# Mutating an antibody Fv against a bacterial TfoX/Sxy family protein

An aspartate on one of the target's helices stood out in this site, its carboxylate met by charged, hydroxyl and backbone groups from a single antibody loop. The target was a bacterial TfoX/Sxy family protein, and the binder was an antibody Fv of 220 residues. All structures and binding changes here came from computational prediction, and none was measured in a laboratory.

Target sequence: MSNKSEKAQFLQYVLSEVLADIDGISSRAMFGGYGIYKEGIIFAIIADEQLYFKVDQSNRSDYEQYGSHPFVYSQGKTKSTTMSYWELPADIQEDRHEIAKWVEKAYEVSKNRKKNK

Starting Fv: VH: EVQLQESGPSLVKPSQTLSLTCSVTGDAVTNSQWSWIRKFPGNKLEYMGYIRVSGKAGYHPSLKSRISITRDTSKNQYYLQLNSVTTEDTATYYCASGNFSVWGAGTTVTVSS VL: DIVLTQSPATLSVTPGDSVSLSCRASQSVGILLHWYQQKSHESPRLLIKYTTELMSGIPSRFSGSGSGTDFTLSINSVETEDFGMYFCQQISSLPTTFGGGTKLEIK

The two are predicted to dock like this:
Amino acid sequence: MSNKSEKAQFLQYVLSEVLADIDGISSRAMFGGYGIYKEGIIFAIIADEQLYFKVDQSNRSDYEQYGSHPFVYSQGKTKSTTMSYWELPADIQEDRHEIAKWVEKAYEVSKNRKKNK
Amino acid sequence: EVQLQESGPSLVKPSQTLSLTCSVTGDAVTNSQWSWIRKFPGNKLEYMGYIRVSGKAGYHPSLKSRISITRDTSKNQYYLQLNSVTTEDTATYYCASGNFSVWGAGTTVTVSS
Amino acid sequence: DIVLTQSPATLSVTPGDSVSLSCRASQSVGILLHWYQQKSHESPRLLIKYTTELMSGIPSRFSGSGSGTDFTLSINSVETEDFGMYFCQQISSLPTTFGGGTKLEIK
């Protein structure tokens, strides 16, 4: 059972532990969870006490190799097959050196999507 | 191209330990999550467990007390060990990639005295 | 555990017919559902992942639809190589579980 305190605790864990060494991180409440931004560009979301990073064709295989899955809204999704956020693998979440690389890649994916409109 | 091949005994006696090997070619066993799945007579599929890139394993709760999944990076293999088998463990055993896109050919194991 | 119920258990058709195979989940799995084909003496083959994404090399006559608890695999104009078993799998909750299968056989 998730409540307001548990959601805030997980967000604090993500900001202060998982992403502690990454500059320019901010968060914003959204749709039953949080959006996580780097330099004003969303690259991750938090839903159901799980952290998801932005994915496209360029990094999807990395997530699949670690047994990750895309995030899905539980109801009323209208987007066709675009699963643009995937669960950050536990192995990566626990590795400070790897997490920085995966954050940068997710940020680049988000940044390039906006550039290409 | 990743390929998976199971090997091990086709017959195991009740109460013994079933040990199977999955040989991985085309990628390092440390680069992905890998799984074991079995198919019972009657076409029921059961996910048994996995080994993560880190080497930590996870198991189906009903098997947790008697299952072990491990790997050997020098041989590029991962393993299934199932203790205290009964005739109910008779099945075809498959290894599979973590995203289930690649499966081994399967090996049929009969548990019988 | 999430139970997946596939129906019908057996579907007898003539090549050229179009068919739909059903998979129902005991609770919502969103779109986190895969479809497999297994022919005699072969391993399972992933056809469709995440409800609708056709795997590379799978003919376009195969398609998937649904969400939540109700899912459909459709085969438009069945060909002789399509006969065999079809399984659905949910990956929403651990442990991942499979349906009991639908056998597609020649009439």

The prefixes H: and L: mark the antibody's heavy and light chains, and residues without a prefix belong to the target. Numbering is sequential along each chain. A script chose the mutations, and each candidate was built on and compared with the best design so far, called the template.

At the start, CDR-H2 gathered around that aspartate, Asp91, while CDR-H1 and CDR-H3 met the helical residues Gln65 and Glu64. The light chain lay across His69, Pro70, Val72 and Trp86 and formed salt bridges with Arg60 and Glu64.

## H:G98R

H:Gly98, in CDR-H3, only grazed Glu64 and Gly67. Replacing it with arginine was predicted to weaken binding greatly. The candidate had no reliable pose, so its contacts could not be read. A positive charge near Glu64 might look attractive, but there was probably too little room for so long a side chain.

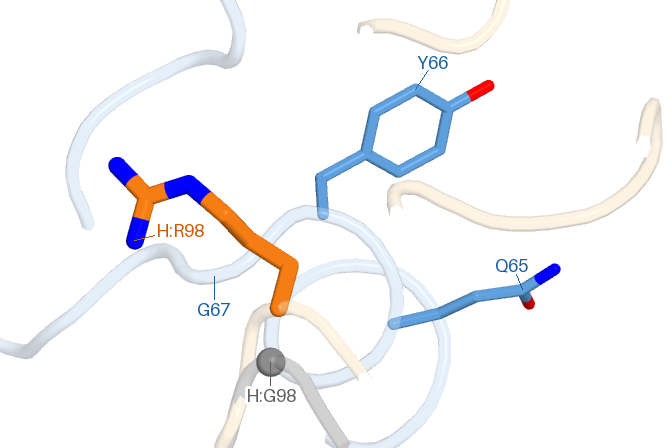
H:G98R near Gln65, Tyr66 and Gly67, with the old side chain in gray, the new one in orange and target residues in blue. Here and below, any dashes link polar atoms that lie close in one sampled model; the text follows the consensus of the predictions, so the two can differ.

## L:Y50L

The ring of L:Tyr50, in CDR-L2, rested against Pro70 and Trp86. Leucine in its place was predicted to be deleterious, and the model could not dock the candidate with confidence. Flat aromatic rings pack well against proline and tryptophan, and a branched aliphatic side chain, with no hydroxyl, may have been a poor substitute.

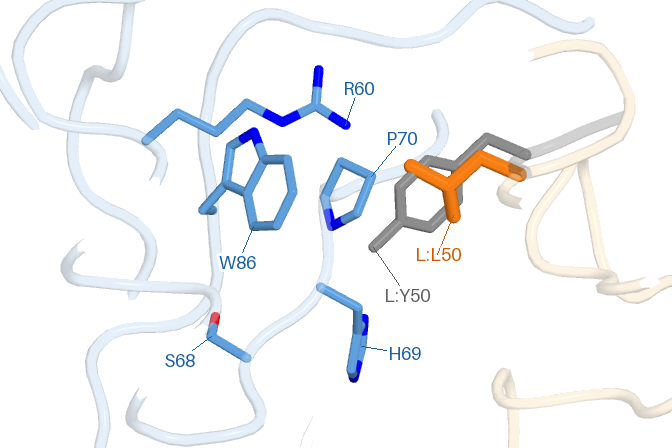
L:Y50L with Arg60, Ser68, His69, Pro70 and Trp86.

## H:Q33S

H:Gln33, in CDR-H1, made a backbone-to-backbone hydrogen bond with Gln65. The mutation to serine was predicted to weaken binding sharply, and no dependable pose emerged. Serine has the same backbone groups, so the original contact did not explain the loss. The glutamine side chain may have helped hold the loop in position.

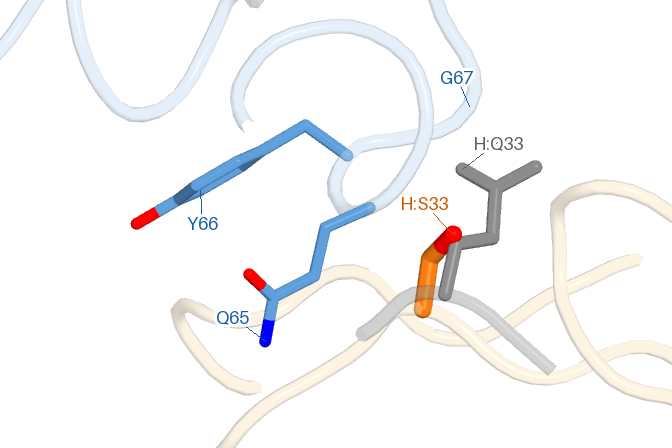
H:Q33S beside Gln65, Tyr66 and Gly67.

## H:S54P

In CDR-H2, H:Ser54 hydrogen-bonded to Asp91 through both its backbone and its side chain. Proline here was predicted to be highly deleterious, leaving the placement of the Fv uncertain. Proline has neither a backbone NH nor a hydroxyl to offer a carboxylate, and its ring could also have distorted the loop.

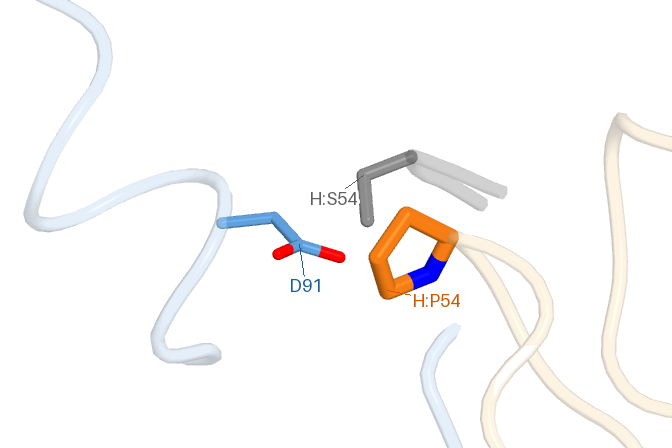
H:S54P next to Asp91.

## L:I31L

L:Ile31, in CDR-L1, packed against Met83. The change to its isomer, leucine, was predicted to strengthen binding, and this candidate became the template. L:Leu31 lay against Val72 and Thr81 instead. Leucine branches one carbon farther from the backbone, which may have let the same nonpolar bulk settle better onto these strand residues.

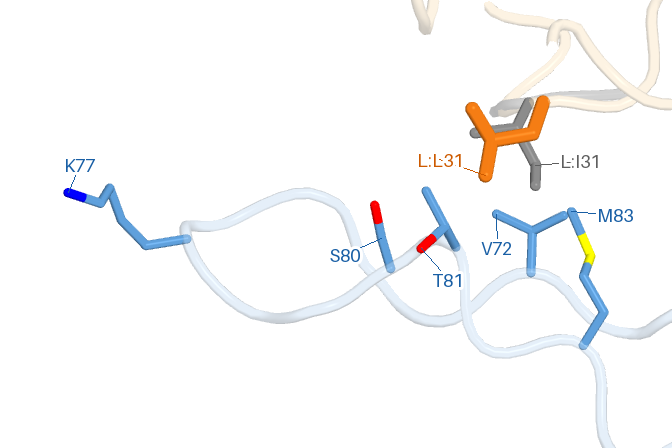
L:I31L among Val72, Lys77, Ser80, Thr81 and Met83.

## H:R52Q

H:Arg52, in CDR-H2, packed against Asp91 and formed a salt bridge with it. With glutamine there, binding was predicted to weaken greatly, and no trustworthy pose was found. Glutamine can donate hydrogen bonds but is shorter and uncharged, so losing the ion pair was the likely cause.

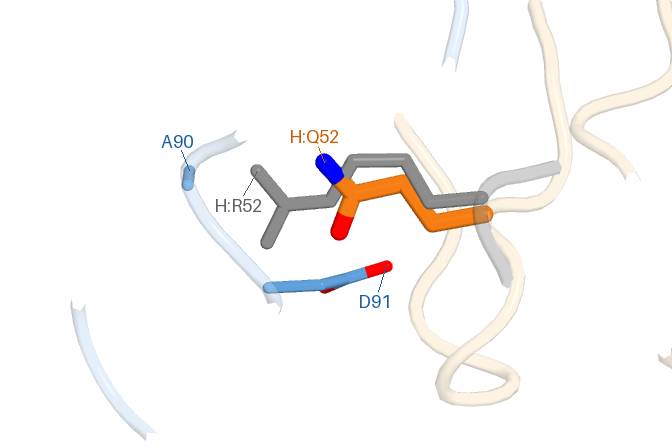
H:R52Q with Ala90 and Asp91.

## H:V53I

H:Val53 leaned on Tyr66 while its backbone hydrogen-bonded to Asp91. Extending it to isoleucine was predicted to be deleterious. H:Ile53 kept the same contacts, which therefore did not explain the result. One possibility was that the space by Tyr66 suited valine and left little room for anything larger.

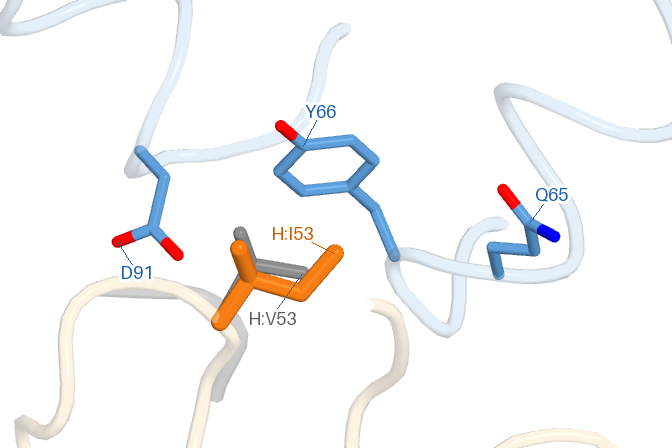
H:V53I near Gln65, Tyr66 and Asp91.

## H:G98A

This candidate gave a methyl group to H:Gly98, which had only brushed Glu64 and Gly67. The mutation was predicted to be beneficial and joined L:I31L in the template.

H:Ala98 packed against Gln65. Elsewhere, H:Ser32 gained a hydrogen bond to the Gln65 backbone and L:Tyr50 gained one to His69, while L:Leu32 lost a contact it had made with His69 in the previous template. The methyl probably filled a gap too small for arginine, and it may also have steadied the loop.

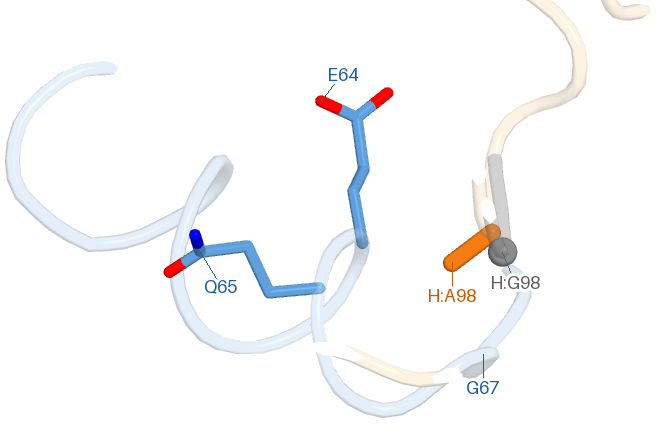
H:G98A with Glu64, Gln65 and Gly67.

## L:G30Y

L:Gly30, in CDR-L1, made only glancing contact with Val72. Tyrosine at this position was predicted to weaken binding.

L:Tyr30 did pack on Val72, and there was new packing of H:Ser32 on Gln65 and of L:Tyr50 on Met83. However, the hydrogen bonds from H:Ser32 to the Gln65 backbone and from L:Tyr50 to His69 disappeared. The ring seemed to gain local contact at the cost of shifting the wider interface.

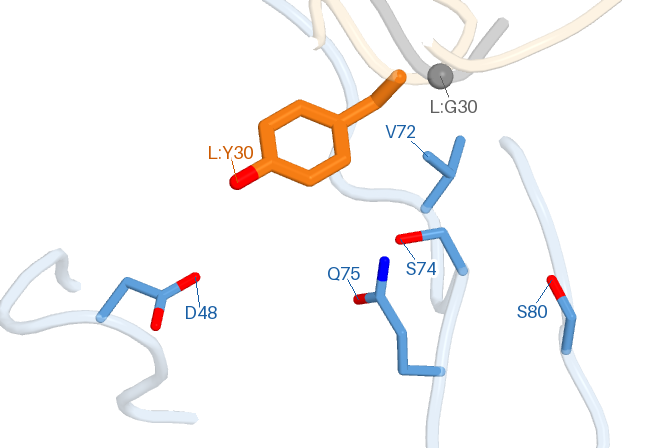
L:G30Y among Asp48, Val72, Ser74, Gln75 and Ser80.

## L:K49R

The framework residue L:Lys49 formed a salt bridge with Glu64 while lying close to the like charge of Arg60. Swapping it for arginine was predicted to be neutral, and the template stayed as it was. L:Arg49 kept both the salt bridge and the positive neighbor, so the balance of attraction and repulsion probably changed little.

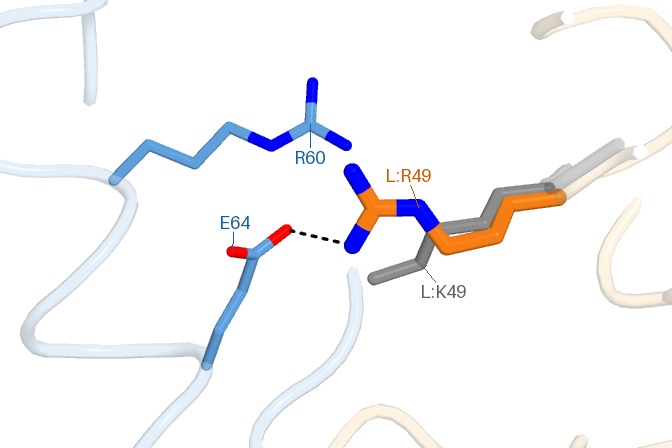
L:K49R near Arg60 and Glu64.

## H:R52F

Here phenylalanine replaced H:Arg52, the salt-bridge and packing partner of Asp91. The mutation was predicted to be strongly deleterious.

H:Phe52 still packed on Asp91, but without the salt bridge. H:Asp27 and H:Ser32 lost hydrogen bonds to Gln65 and H:Ser54 lost packing on Asp91, while L:Leu32 regained contact with His69. Covering a carboxylate with a nonpolar ring displaces water without compensating the charge, which suggested that packing alone was not enough here.

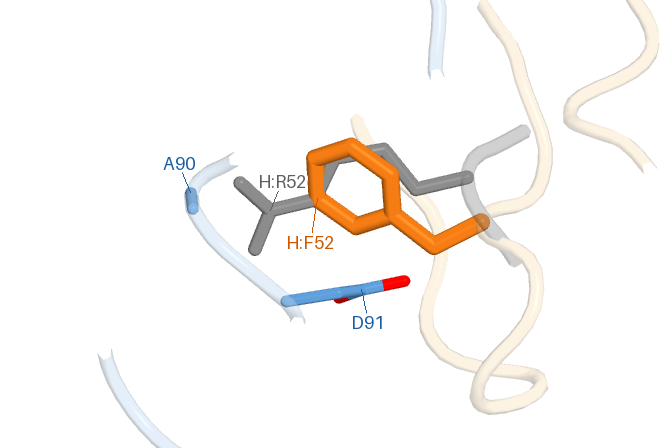
H:R52F beside Ala90 and Asp91.

## L:L32K

L:Leu32, in CDR-L1, sat against Pro70 and Val72. Introducing lysine was predicted to weaken binding. L:Lys32 stayed on Val72 and formed a salt bridge with Glu87, but it no longer packed on Pro70. Surface salt bridges often contribute little because water competes for both charges, and this one apparently did not repay the lost hydrophobic contact.

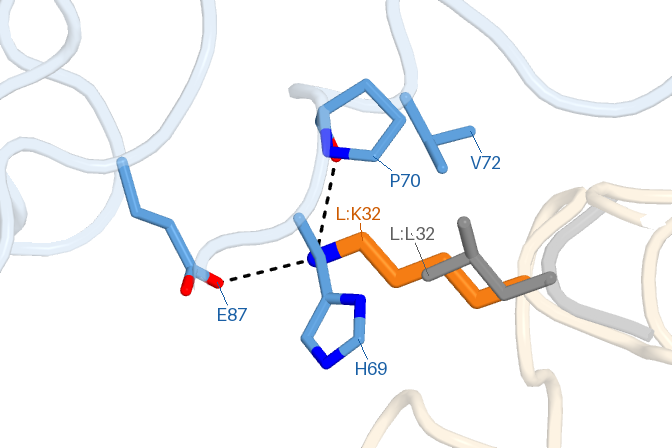
L:L32K with His69, Pro70, Val72 and Glu87.

## L:L31F

In the current template, L:Leu31 nestled against Val72, Ser80, Thr81 and Thr82. Enlarging it to phenylalanine was predicted to weaken binding severely.

L:Phe31 left those residues and packed on Lys79. L:Tyr50 lost its contacts with His69 and Pro70 and hydrogen-bonded to Glu64 instead, while a bond to Gln65 from the H:Asn31 backbone replaced the one from H:Asp27. The rigid ring probably did not fit where leucine had, pushing the Fv into a different pose.

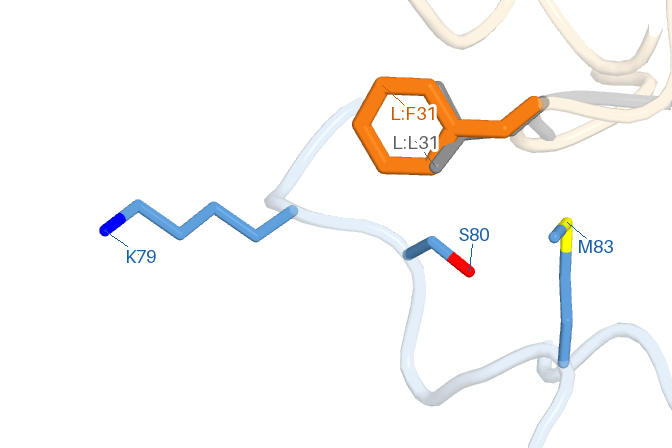
L:L31F with Lys79, Ser80 and Met83, the old binder superimposed on the new pose.

## H:R52N

Asparagine was next put in place of H:Arg52, which lay against Asp91 and paired with its charge. The predicted effect was highly deleterious.

H:Asn52 hydrogen-bonded to Asp91 but offered no salt bridge. The H:Asp27 bond to Gln65, the H:Ser54 packing on Asp91 and the L:Tyr50 bond to His69 were lost, and L:Leu32 touched His69 again. Together with glutamine and phenylalanine, this suggested that the position needed arginine's positive charge, and perhaps its reach.

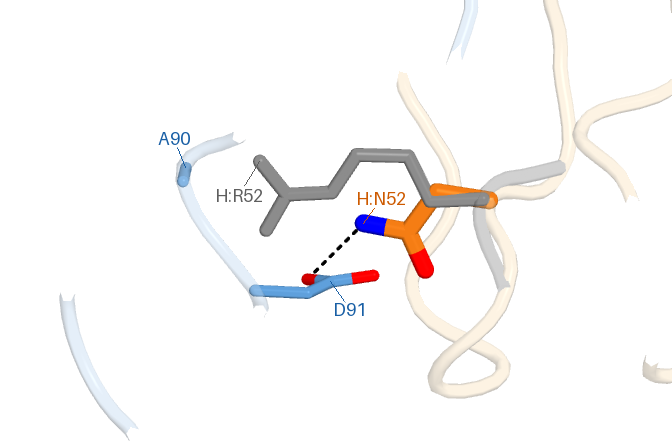
H:R52N near Ala90 and Asp91.

## H:V53Y

H:Val53, with its side chain on Tyr66 and its backbone bonded to Asp91, was changed to tyrosine. Binding was predicted to weaken by a wide margin.

H:Tyr53 kept those contacts and added packing on Asp91 and Ile92, while H:Ser32 packed on Gln65 and L:Leu32 on His69. Yet H:Asp27 and H:Ser32 lost their hydrogen bonds to Gln65, and L:Tyr50 lost its bond to His69. As with isoleucine, added bulk seemed unwelcome, and the larger ring may have levered other loops out of position.

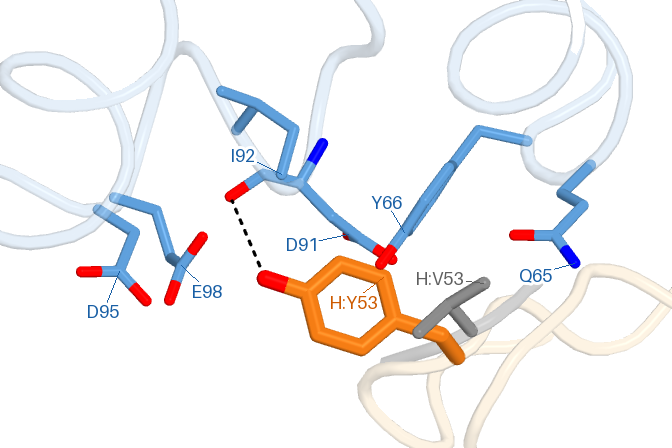
H:V53Y among Gln65, Tyr66, Asp91, Ile92, Asp95 and Glu98.

## L:L31S

This mutation put serine in place of L:Leu31, which packed on Val72 and the stretch from Ser80 to Thr82. It was predicted to be very deleterious.

L:Ser31 made only a backbone hydrogen bond to Thr82. In the altered pose, L:Ser28 bonded to the Lys77 backbone and packed on Thr78, and the H:Asn31 backbone bonded to Gln65. The H:Asp27 bond to Gln65, the H:Ser54 packing on Asp91 and the L:Tyr50 bond to His69 were gone. Serine was probably too small and polar to cover the surface that leucine had fitted.

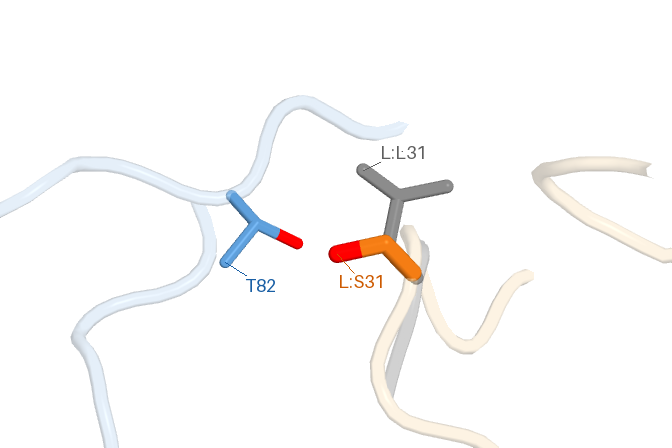
L:L31S beside Thr82, with the old binder overlaid on the new pose.

## The final design

The best design overall carried L:I31L and H:G98A. It was predicted to bind much more strongly than the starting Fv, although confidence in its modelled interface was only moderate.

Final Fv: VH: EVQLQESGPSLVKPSQTLSLTCSVTGDAVTNSQWSWIRKFPGNKLEYMGYIRVSGKAGYHPSLKSRISITRDTSKNQYYLQLNSVTTEDTATYYCASANFSVWGAGTTVTVSS VL: DIVLTQSPATLSVTPGDSVSLSCRASQSVGLLLHWYQQKSHESPRLLIKYTTELMSGIPSRFSGSGSGTDFTLSINSVETEDFGMYFCQQISSLPTTFGGGTKLEIK

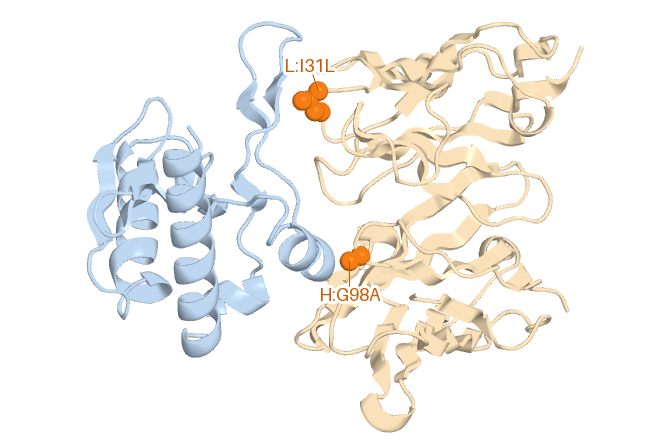
The final complex, with the target in pale blue, the binder in pale orange and the side chains that differ from the start as orange spheres.

## What this target wanted from a binder

Around Asp91, the predictions favored a positive charge backed by hydrogen-bond donors: arginine at H:52, serine at H:54 and the backbone of H:53, with a compact valine side chain against Tyr66. Near Gln65 they favored a small alanine at H:98 and keeping glutamine at H:33.

On the surface formed by Pro70, Val72, Ser80 to Thr82 and Trp86, they favored medium-sized aliphatic side chains, namely leucine at L:31 and L:32, together with tyrosine at L:50. Lysine and arginine served about equally at L:49, opposite Glu64. The salt bridges from H:Lys56 to Glu94 and from L:Glu53 to Arg60 were present in the final model, but those positions were never varied.

The predictions argued against uncharged residues at H:52, proline at H:54, a charge in place of L:Leu32, serine at L:31, and bulky side chains at H:53, H:98, L:30 or L:31. New local contacts often came with lost hydrogen bonds to Gln65 and His69, so the predictions favored small refinements of shape that left the rest of the interface well seated.